A tyrosine sits on a helix of the Uma2 family endonuclease from Eubacteriales, offering a binder both an aromatic ring to lean on and a hydroxyl to hydrogen-bond with. Our starting design, a 94-residue minibinder, lays its fourth helix across it. All structures and binding effects here are inferred by computation, and none has been observed experimentally.

Target sequence: MHQTILLELSSYLNSYVKSKKGPCKVFPTPFDVKLDDHPLLIVQPDIMIVCDTFKLDGKRCNGAPDFIIEIVSPNNSSDDYIKKLYYYKKYGVREYWIVDPNRRTVSVSYFERDMISIPYTFSSTIKVNIYNDLYVDFKEIEQMLTS

Starting binder: MNLNTVFPDGFSVSDMKKIFKEAMSDPAAAKKELDAYKAEGVTEESMEEAARQVLSELAGELFLNDDDIEFFSRVLADDPEAFKKHLKMHLASQ

Predicted complex (target, then binder):
């Protein structure tokens, strides 16, 4: 379920970011990100972490977030997430996850080290590569999706 | 669309139409030509707008909606190999 994963991941990431008392902020959808002006390119990531708060102007994020999670929806095609992979790499997103609840998979891209679409399952504990000590245990998330 | 459109930096829609055709047959040669235009001072904005005009004319034949045109125009102006790959995948899904 898209909304359950959105809430659980956002809450977990926000708790971590607050515990570090650093500059990063976590935003769940809806929140606009402007990646380009010429022509205008706006995206709405499901979840993002922004560490350069000068990008935040009270309306949107002006420039690339550090970390983006997209959660696959039944209403979207796989092409949409592949197009986003191109955009996010081009415009300077550091790390990008595609979480697919139906397939129970997570695709991890960490562009700084050319890690592109590394596959994991919901049986995995996955490192958030932009941090030294942040891990997400998808077994706990999977338990919430099963009754 | 006007294939004679010329932008302030001298780049034309006709130039981009040639690049589009070459991208489908020899993406490496298309990339070399793009890089040569950039070295002459042609802006990414002019290339993207020219690509938008080329792809808008072909939208029906290539099954492109407005979002597709925006995406593919940026890819064509940047990376002809990626353009060919993504366009083939797109057409296969139609």

Replacements are always in the binder. Each candidate is built on and compared with the reference, the best design so far.

## Candidate 1: Positions 75, 78 and 86

Binder Val75 rests on target Tyr86, binder Asp78 bonds with that tyrosine and target Lys90, and binder His86 grazes target Ile82. What does Val75→Ala + Asp78→Glu + His86→Leu do?

Prediction: The modelled interface deteriorates. No reliable pose emerges, and the blame cannot be assigned to one replacement.

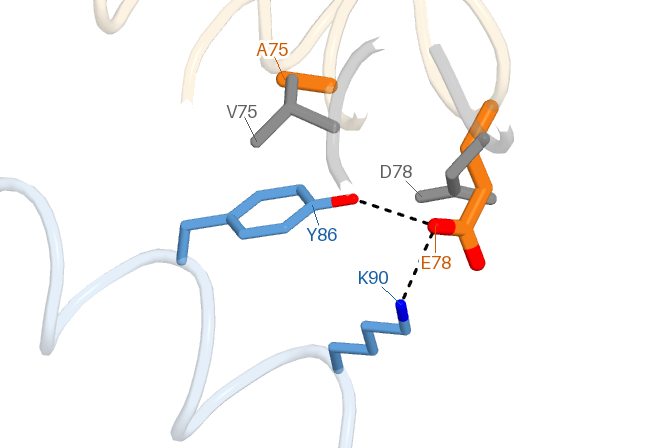
Asp78→Glu and Val75→Ala beside target Tyr86 and Lys90, with old side chains gray, new ones orange and target residues blue. Here and below, any dashes link polar atoms that lie close in one sampled model; the description keeps to bonds found in a majority of the models.

## Candidate 2: Positions 32, 75 and 92

What about Lys32→Glu + Val75→Ala + Ala92→Lys, where only the valine has a steady partner, target Tyr86?

Prediction: The combination is computed to be unfavorable, and the binder's placement is uncertain. Alanine may be too short to cover the ring.

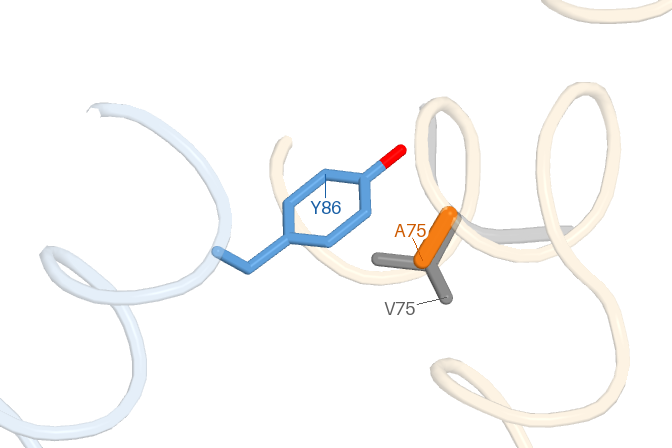
Val75→Ala beside target Tyr86.

## Candidate 3: Two aromatic rings

Binder Glu48 lies near the like-charged target Asp36, while Val75 meets target Tyr86. How does Glu48→Trp + Val75→Phe fare?

Prediction: The modelled interface deteriorates, leaving no dependable pose. The added bulk may outweigh any relief from repulsion.

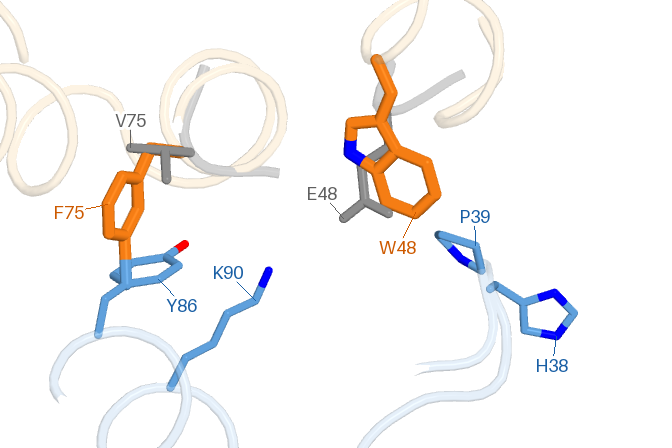
Glu48→Trp and Val75→Phe with target His38, Pro39, Tyr86 and Lys90.

## Candidate 4: Three acidic residues

Binder Glu44 and Asp68 form salt bridges with target Lys90 and Lys83, respectively, and binder Glu70 brushes target Pro39 and Tyr87. What follows from Glu44→Leu + Asp68→Lys + Glu70→Trp?

Prediction: The set is computed to be unfavorable. The pose is unresolved, plausibly because the target's lysines lose their acidic partners.

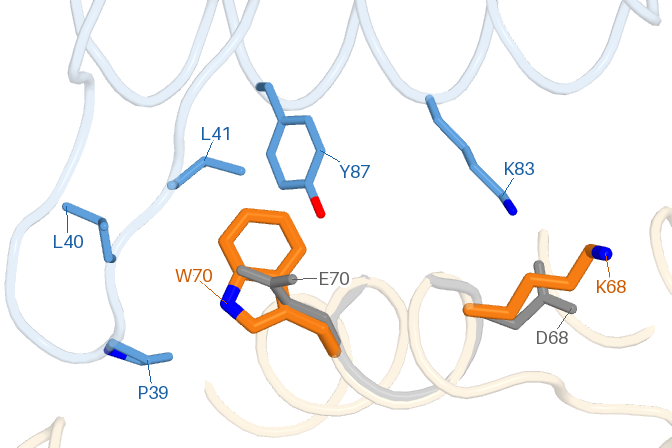
Asp68→Lys and Glu70→Trp, laid onto the earlier pose, near target Pro39, Lys83 and Tyr87.

## Candidate 5: Acid to amide

What does Asp68→Asn do alone, neutralizing the partner of target Lys83?

Prediction: The modelled interface deteriorates, with no clear docking arrangement. The starting design probably depends on that salt bridge.

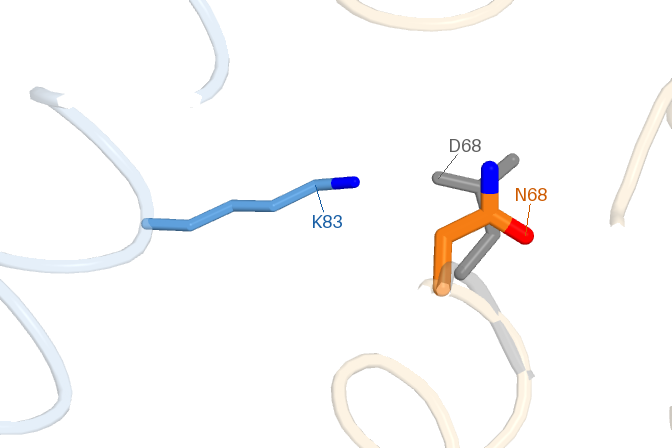
Asp68→Asn, laid onto the earlier pose, beside target Lys83.

## Candidate 6: Positions 24, 68 and 86

Binder Met24 has no steady target contact, Asp68 pairs with target Lys83, and His86 skims target Ile82. What comes of Met24→Leu + Asp68→Asn + His86→Leu?

Prediction: The modelled interface improves greatly, and this becomes the reference.

The pose shifts. On the binder's fifth helix, Leu86 nestles against target Ile82, Leu85 and Tyr86, and binder Met89 joins it on the first two. Binder Asn68 hydrogen-bonds to target Asp79, while binder Asp67 takes over the bridge to target Lys83. Binder Arg74 lets go of target Asp36 and Pro39.

Leucine likely suits this hydrophobic patch better than polar histidine, but its contribution is not isolated. Both it and the asparagine appeared in losing candidates, so context seems to matter.

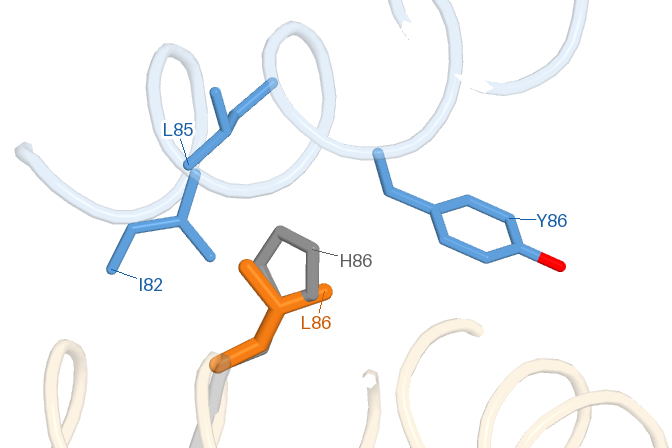
His86→Leu against target Ile82, Leu85 and Tyr86, with the old binder laid onto the new pose.

## Candidate 7: Positions 67 and 89

With binder Asp67 now paired to target Lys83 and binder Met89 against target Ile82 and Leu85, how does Asp67→Ala + Met89→Tyr fare?

Prediction: The pair is computed to be strongly unfavorable, without a trustworthy pose. Alanine cannot form the bridge, and rigid tyrosine may fit poorly where methionine could flex.

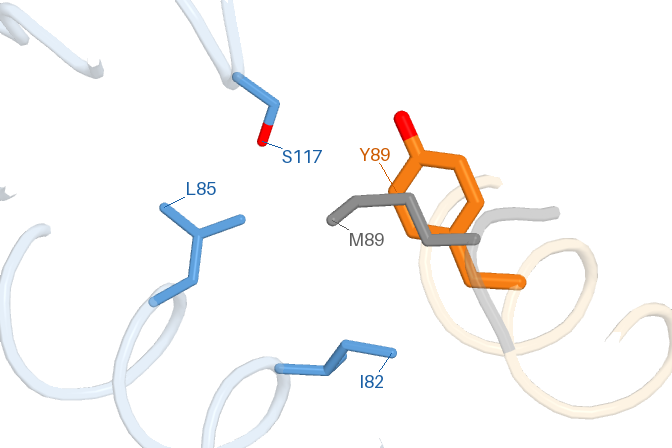
Met89→Tyr near target Ile82, Leu85 and Ser117.

## Candidate 8: Positions 63 and 69

Neither Phe63, in a binder loop, nor Ile69, in its fourth helix, steadily touches the target. What does Phe63→Lys + Ile69→Val do?

Prediction: The modelled interface improves, and both replacements join the reference. The new residues also lack steady partners, so contacts do not explain the gain.

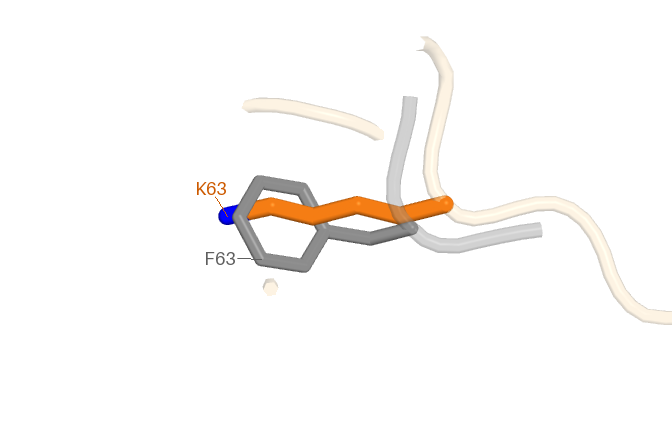
Phe63→Lys, with no target residue close enough to draw.

## Candidate 9: Amide to acid

Binder Asn68 hydrogen-bonds to target Asp79. What happens with the reversion Asn68→Asp?

Prediction: Restoring the acid is computed to be unfavorable. It reclaims target Lys83, but binder Asp67 loses its bridge, and the restored charge sits near target Asp79. Repulsion probably makes aspartate the poorer choice in the shifted pose, although the starting design preferred it.

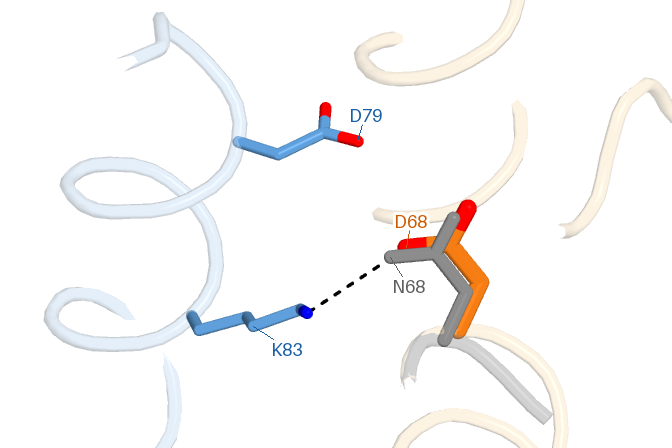
Asn68→Asp beside target Asp79 and Lys83.

## Candidate 10: Larger hydrophobic side chains

Binder Val75, Asp78 and Leu86 all touch target Tyr86, with the aspartate also bridging to target Lys90. What results from Val75→Leu + Asp78→Leu + Leu86→Phe?

Prediction: The modelled interface deteriorates sharply, and the binder cannot be placed reliably. Crowding around the tyrosine and the loss of polar bonds are both possible causes.

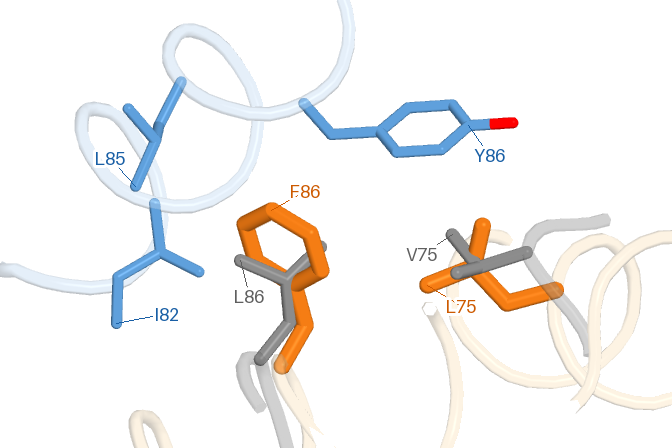
Leu86→Phe and Val75→Leu near target Ile82, Leu85 and Tyr86.

## Candidate 11: Positions 6 and 86

Binder Val6 has no lasting target contact, whereas Leu86 lies on target Ile82, Leu85 and Tyr86. How about Val6→Ile + Leu86→Tyr?

Prediction: This pair is computed to be unfavorable. The new tyrosine keeps the same neighbors, so the cause is unclear, though a flat, more polar side chain may fit them less well.

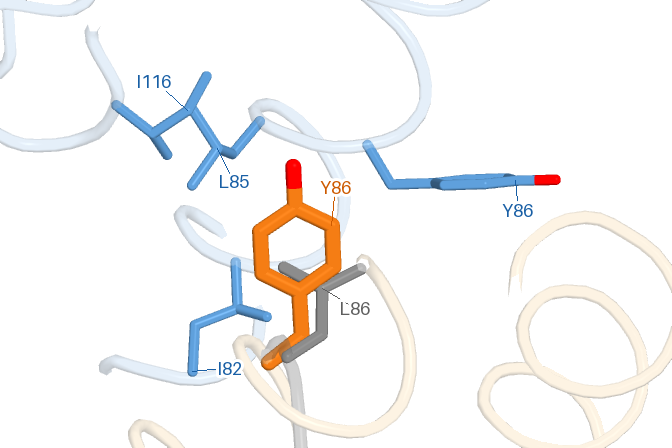
Leu86→Tyr with target Ile82, Leu85, Tyr86 and Ile116.

## Candidate 12: Ring to acid

Binder Phe71 lies against target Lys83, Tyr86 and Tyr87. What does Phe71→Glu do beside that lysine?

Prediction: The modelled interface deteriorates severely, and no convincing pose remains. Despite the nearby positive charge, this spot appears to need a nonpolar surface against the tyrosine rings and the lysine's hydrocarbon stem.

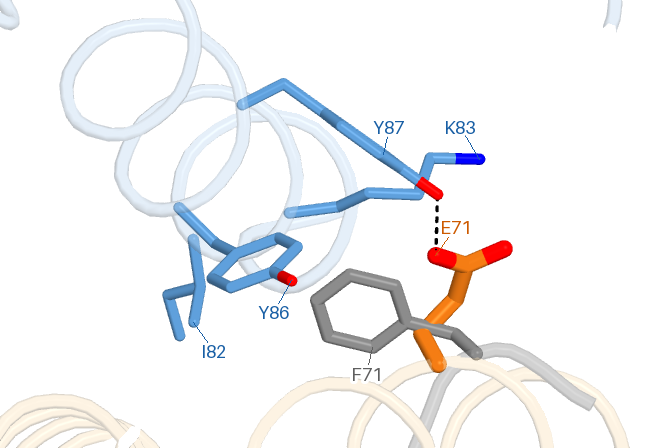
Phe71→Glu among target Ile82, Lys83, Tyr86 and Tyr87.

## Candidate 13: Position 67

Binder Asp67 holds the salt bridge to target Lys83. What is the effect of Asp67→Val?

Prediction: Valine is computed to be unfavorable. It hardly reaches the lysine, and because it is the only replacement, the result suggests that the charge pair matters.

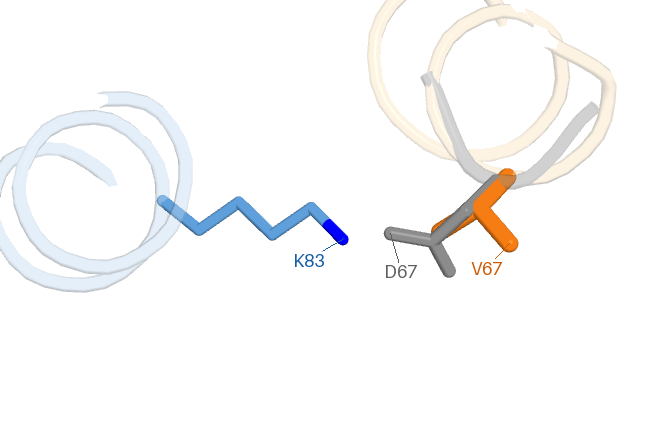
Asp67→Val beside target Lys83.

## Candidate 14: Position 82

Ala82, on the binder's fifth helix, makes only glancing contact with target Tyr86. What does Ala82→Ile bring?

Prediction: The modelled interface improves, giving a new reference. The isoleucine reaches target Tyr86, Lys89 and Ile116, and binder Met89 now also meets target Ser117. The larger side chain probably fills space that alanine left empty.

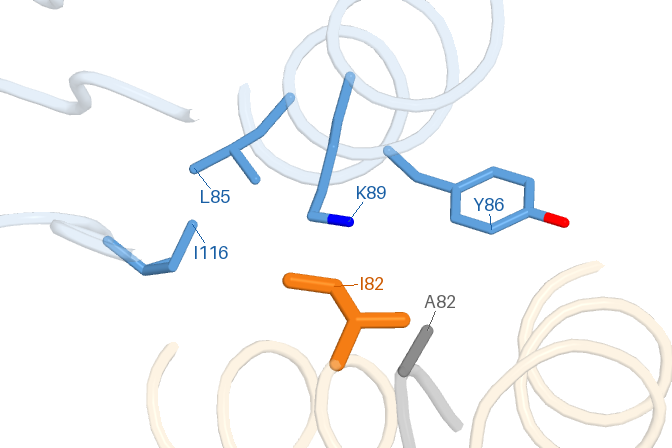
Ala82→Ile with target Leu85, Tyr86, Lys89 and Ile116.

## Candidate 15: Positions 71, 86 and 90

Binder Phe71 and Leu86 both press against target Ile82 and Tyr86, and binder His90 hydrogen-bonds to target Asp79. How does Phe71→Val + Leu86→Phe + His90→Ser fare?

Prediction: The trio is computed to be highly unfavorable, and its pose is uncertain. Valine and serine may fall short of their partners, while phenylalanine may fit awkwardly.

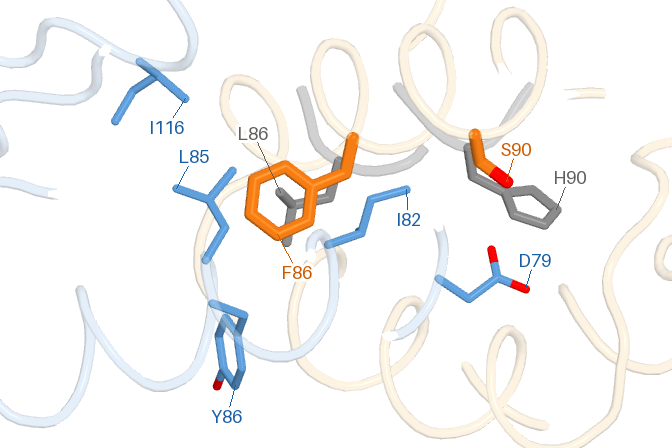
Leu86→Phe and His90→Ser near target Asp79, Ile82, Leu85 and Tyr86.

## Candidate 16: Positions 71 and 85

Binder Phe71 touches target Ile82, Lys83, Tyr86 and Tyr87, while binder Lys85 bridges to target Asp114 and leans on target Ile116. What about Phe71→Trp + Lys85→Met?

Prediction: The modelled interface deteriorates steeply. Tryptophan hydrogen-bonds to target Tyr87, but binder Arg74 loses its own bond there. Methionine gives up the salt bridge and only grazes target Ile116, and binder Ile82 loses its packing against target Tyr86 and Ile116. Either replacement could be disturbing its neighbors.

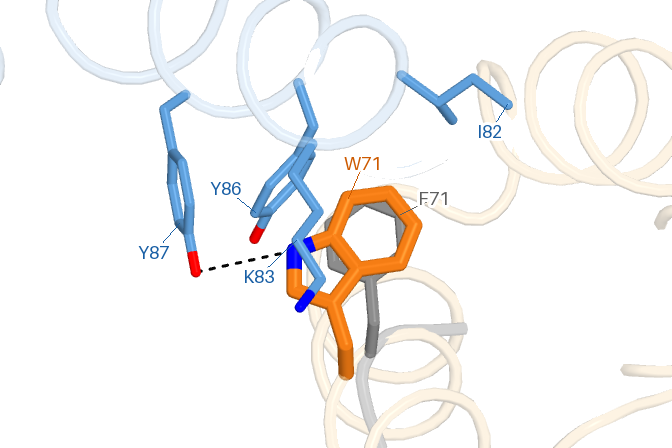
Phe71→Trp among target Ile82, Lys83, Tyr86 and Tyr87.

## Candidate 17: Positions 78 and 82

Binder Asp78 touches and hydrogen-bonds to target Tyr86, and binder Ile82 contacts target Tyr86, Lys89 and Ile116. What does Asp78→Arg + Ile82→Leu do?

Prediction: The modelled interface is essentially unchanged, and the reference stays. Leucine keeps isoleucine's partners, while arginine scarcely meets the tyrosine, suggesting that the hydrogen bond is dispensable here.

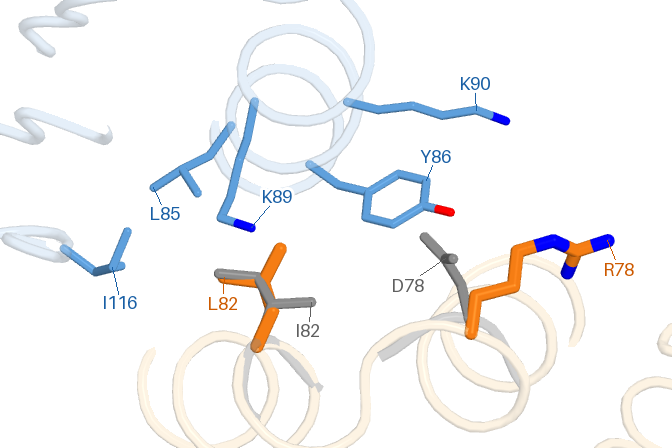
Ile82→Leu and Asp78→Arg near target Tyr86, Lys89, Lys90 and Ile116.

## What this target wants

Candidate 14 is the best design overall, with a confidently modelled interface that is far better than the starting one. It carries Met24→Leu + Phe63→Lys + Asp68→Asn + Ile69→Val + Ala82→Ile + His86→Leu.

Final binder: MNLNTVFPDGFSVSDMKKIFKEALSDPAAAKKELDAYKAEGVTEESMEEAARQVLSELAGELKLNDDNVEFFSRVLADDPEIFKKLLKMHLASQ

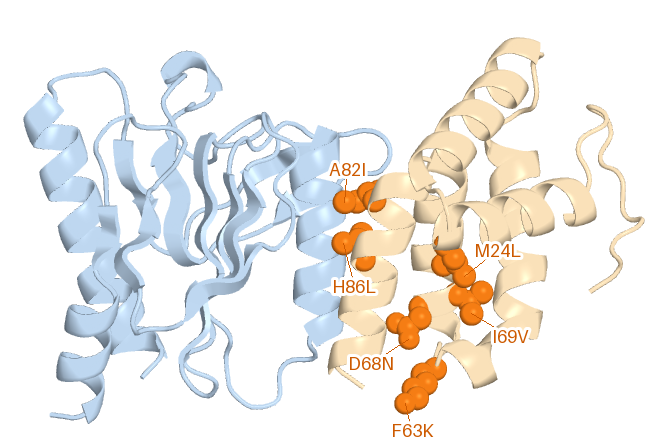
The final complex, with the target pale blue, the binder pale orange and side chains that differ from the start as orange spheres.

The predictions favor closely fitted hydrophobic side chains around target Tyr86 and its neighbors Ile82, Leu85 and Ile116. On the binder, that means phenylalanine at 71, valine at 75, isoleucine or leucine at 82, leucine at 86 and methionine at 89, although the evidence for 75, 86 and 89 comes only from combined replacements.

Around that core, they favor matched polar partners: an acid at binder position 67 for target Lys83 and, in the final pose, a neutral amide at 68 for target Asp79. Binder Arg74, Lys85, His90 and Ser93 add modelled bonds to target Tyr87, Asp114, Asp79 and Ser78, respectively, though none is tested alone.

The predictions argue against an acid at binder position 71, a negative charge beside target Asp79, and leaving target Lys83 unpaired. Extra bulk is computed to help at binder position 82, but every candidate with tryptophan at 71, a larger residue at 75, or phenylalanine or tyrosine at 86 or 89 is computed to be unfavorable.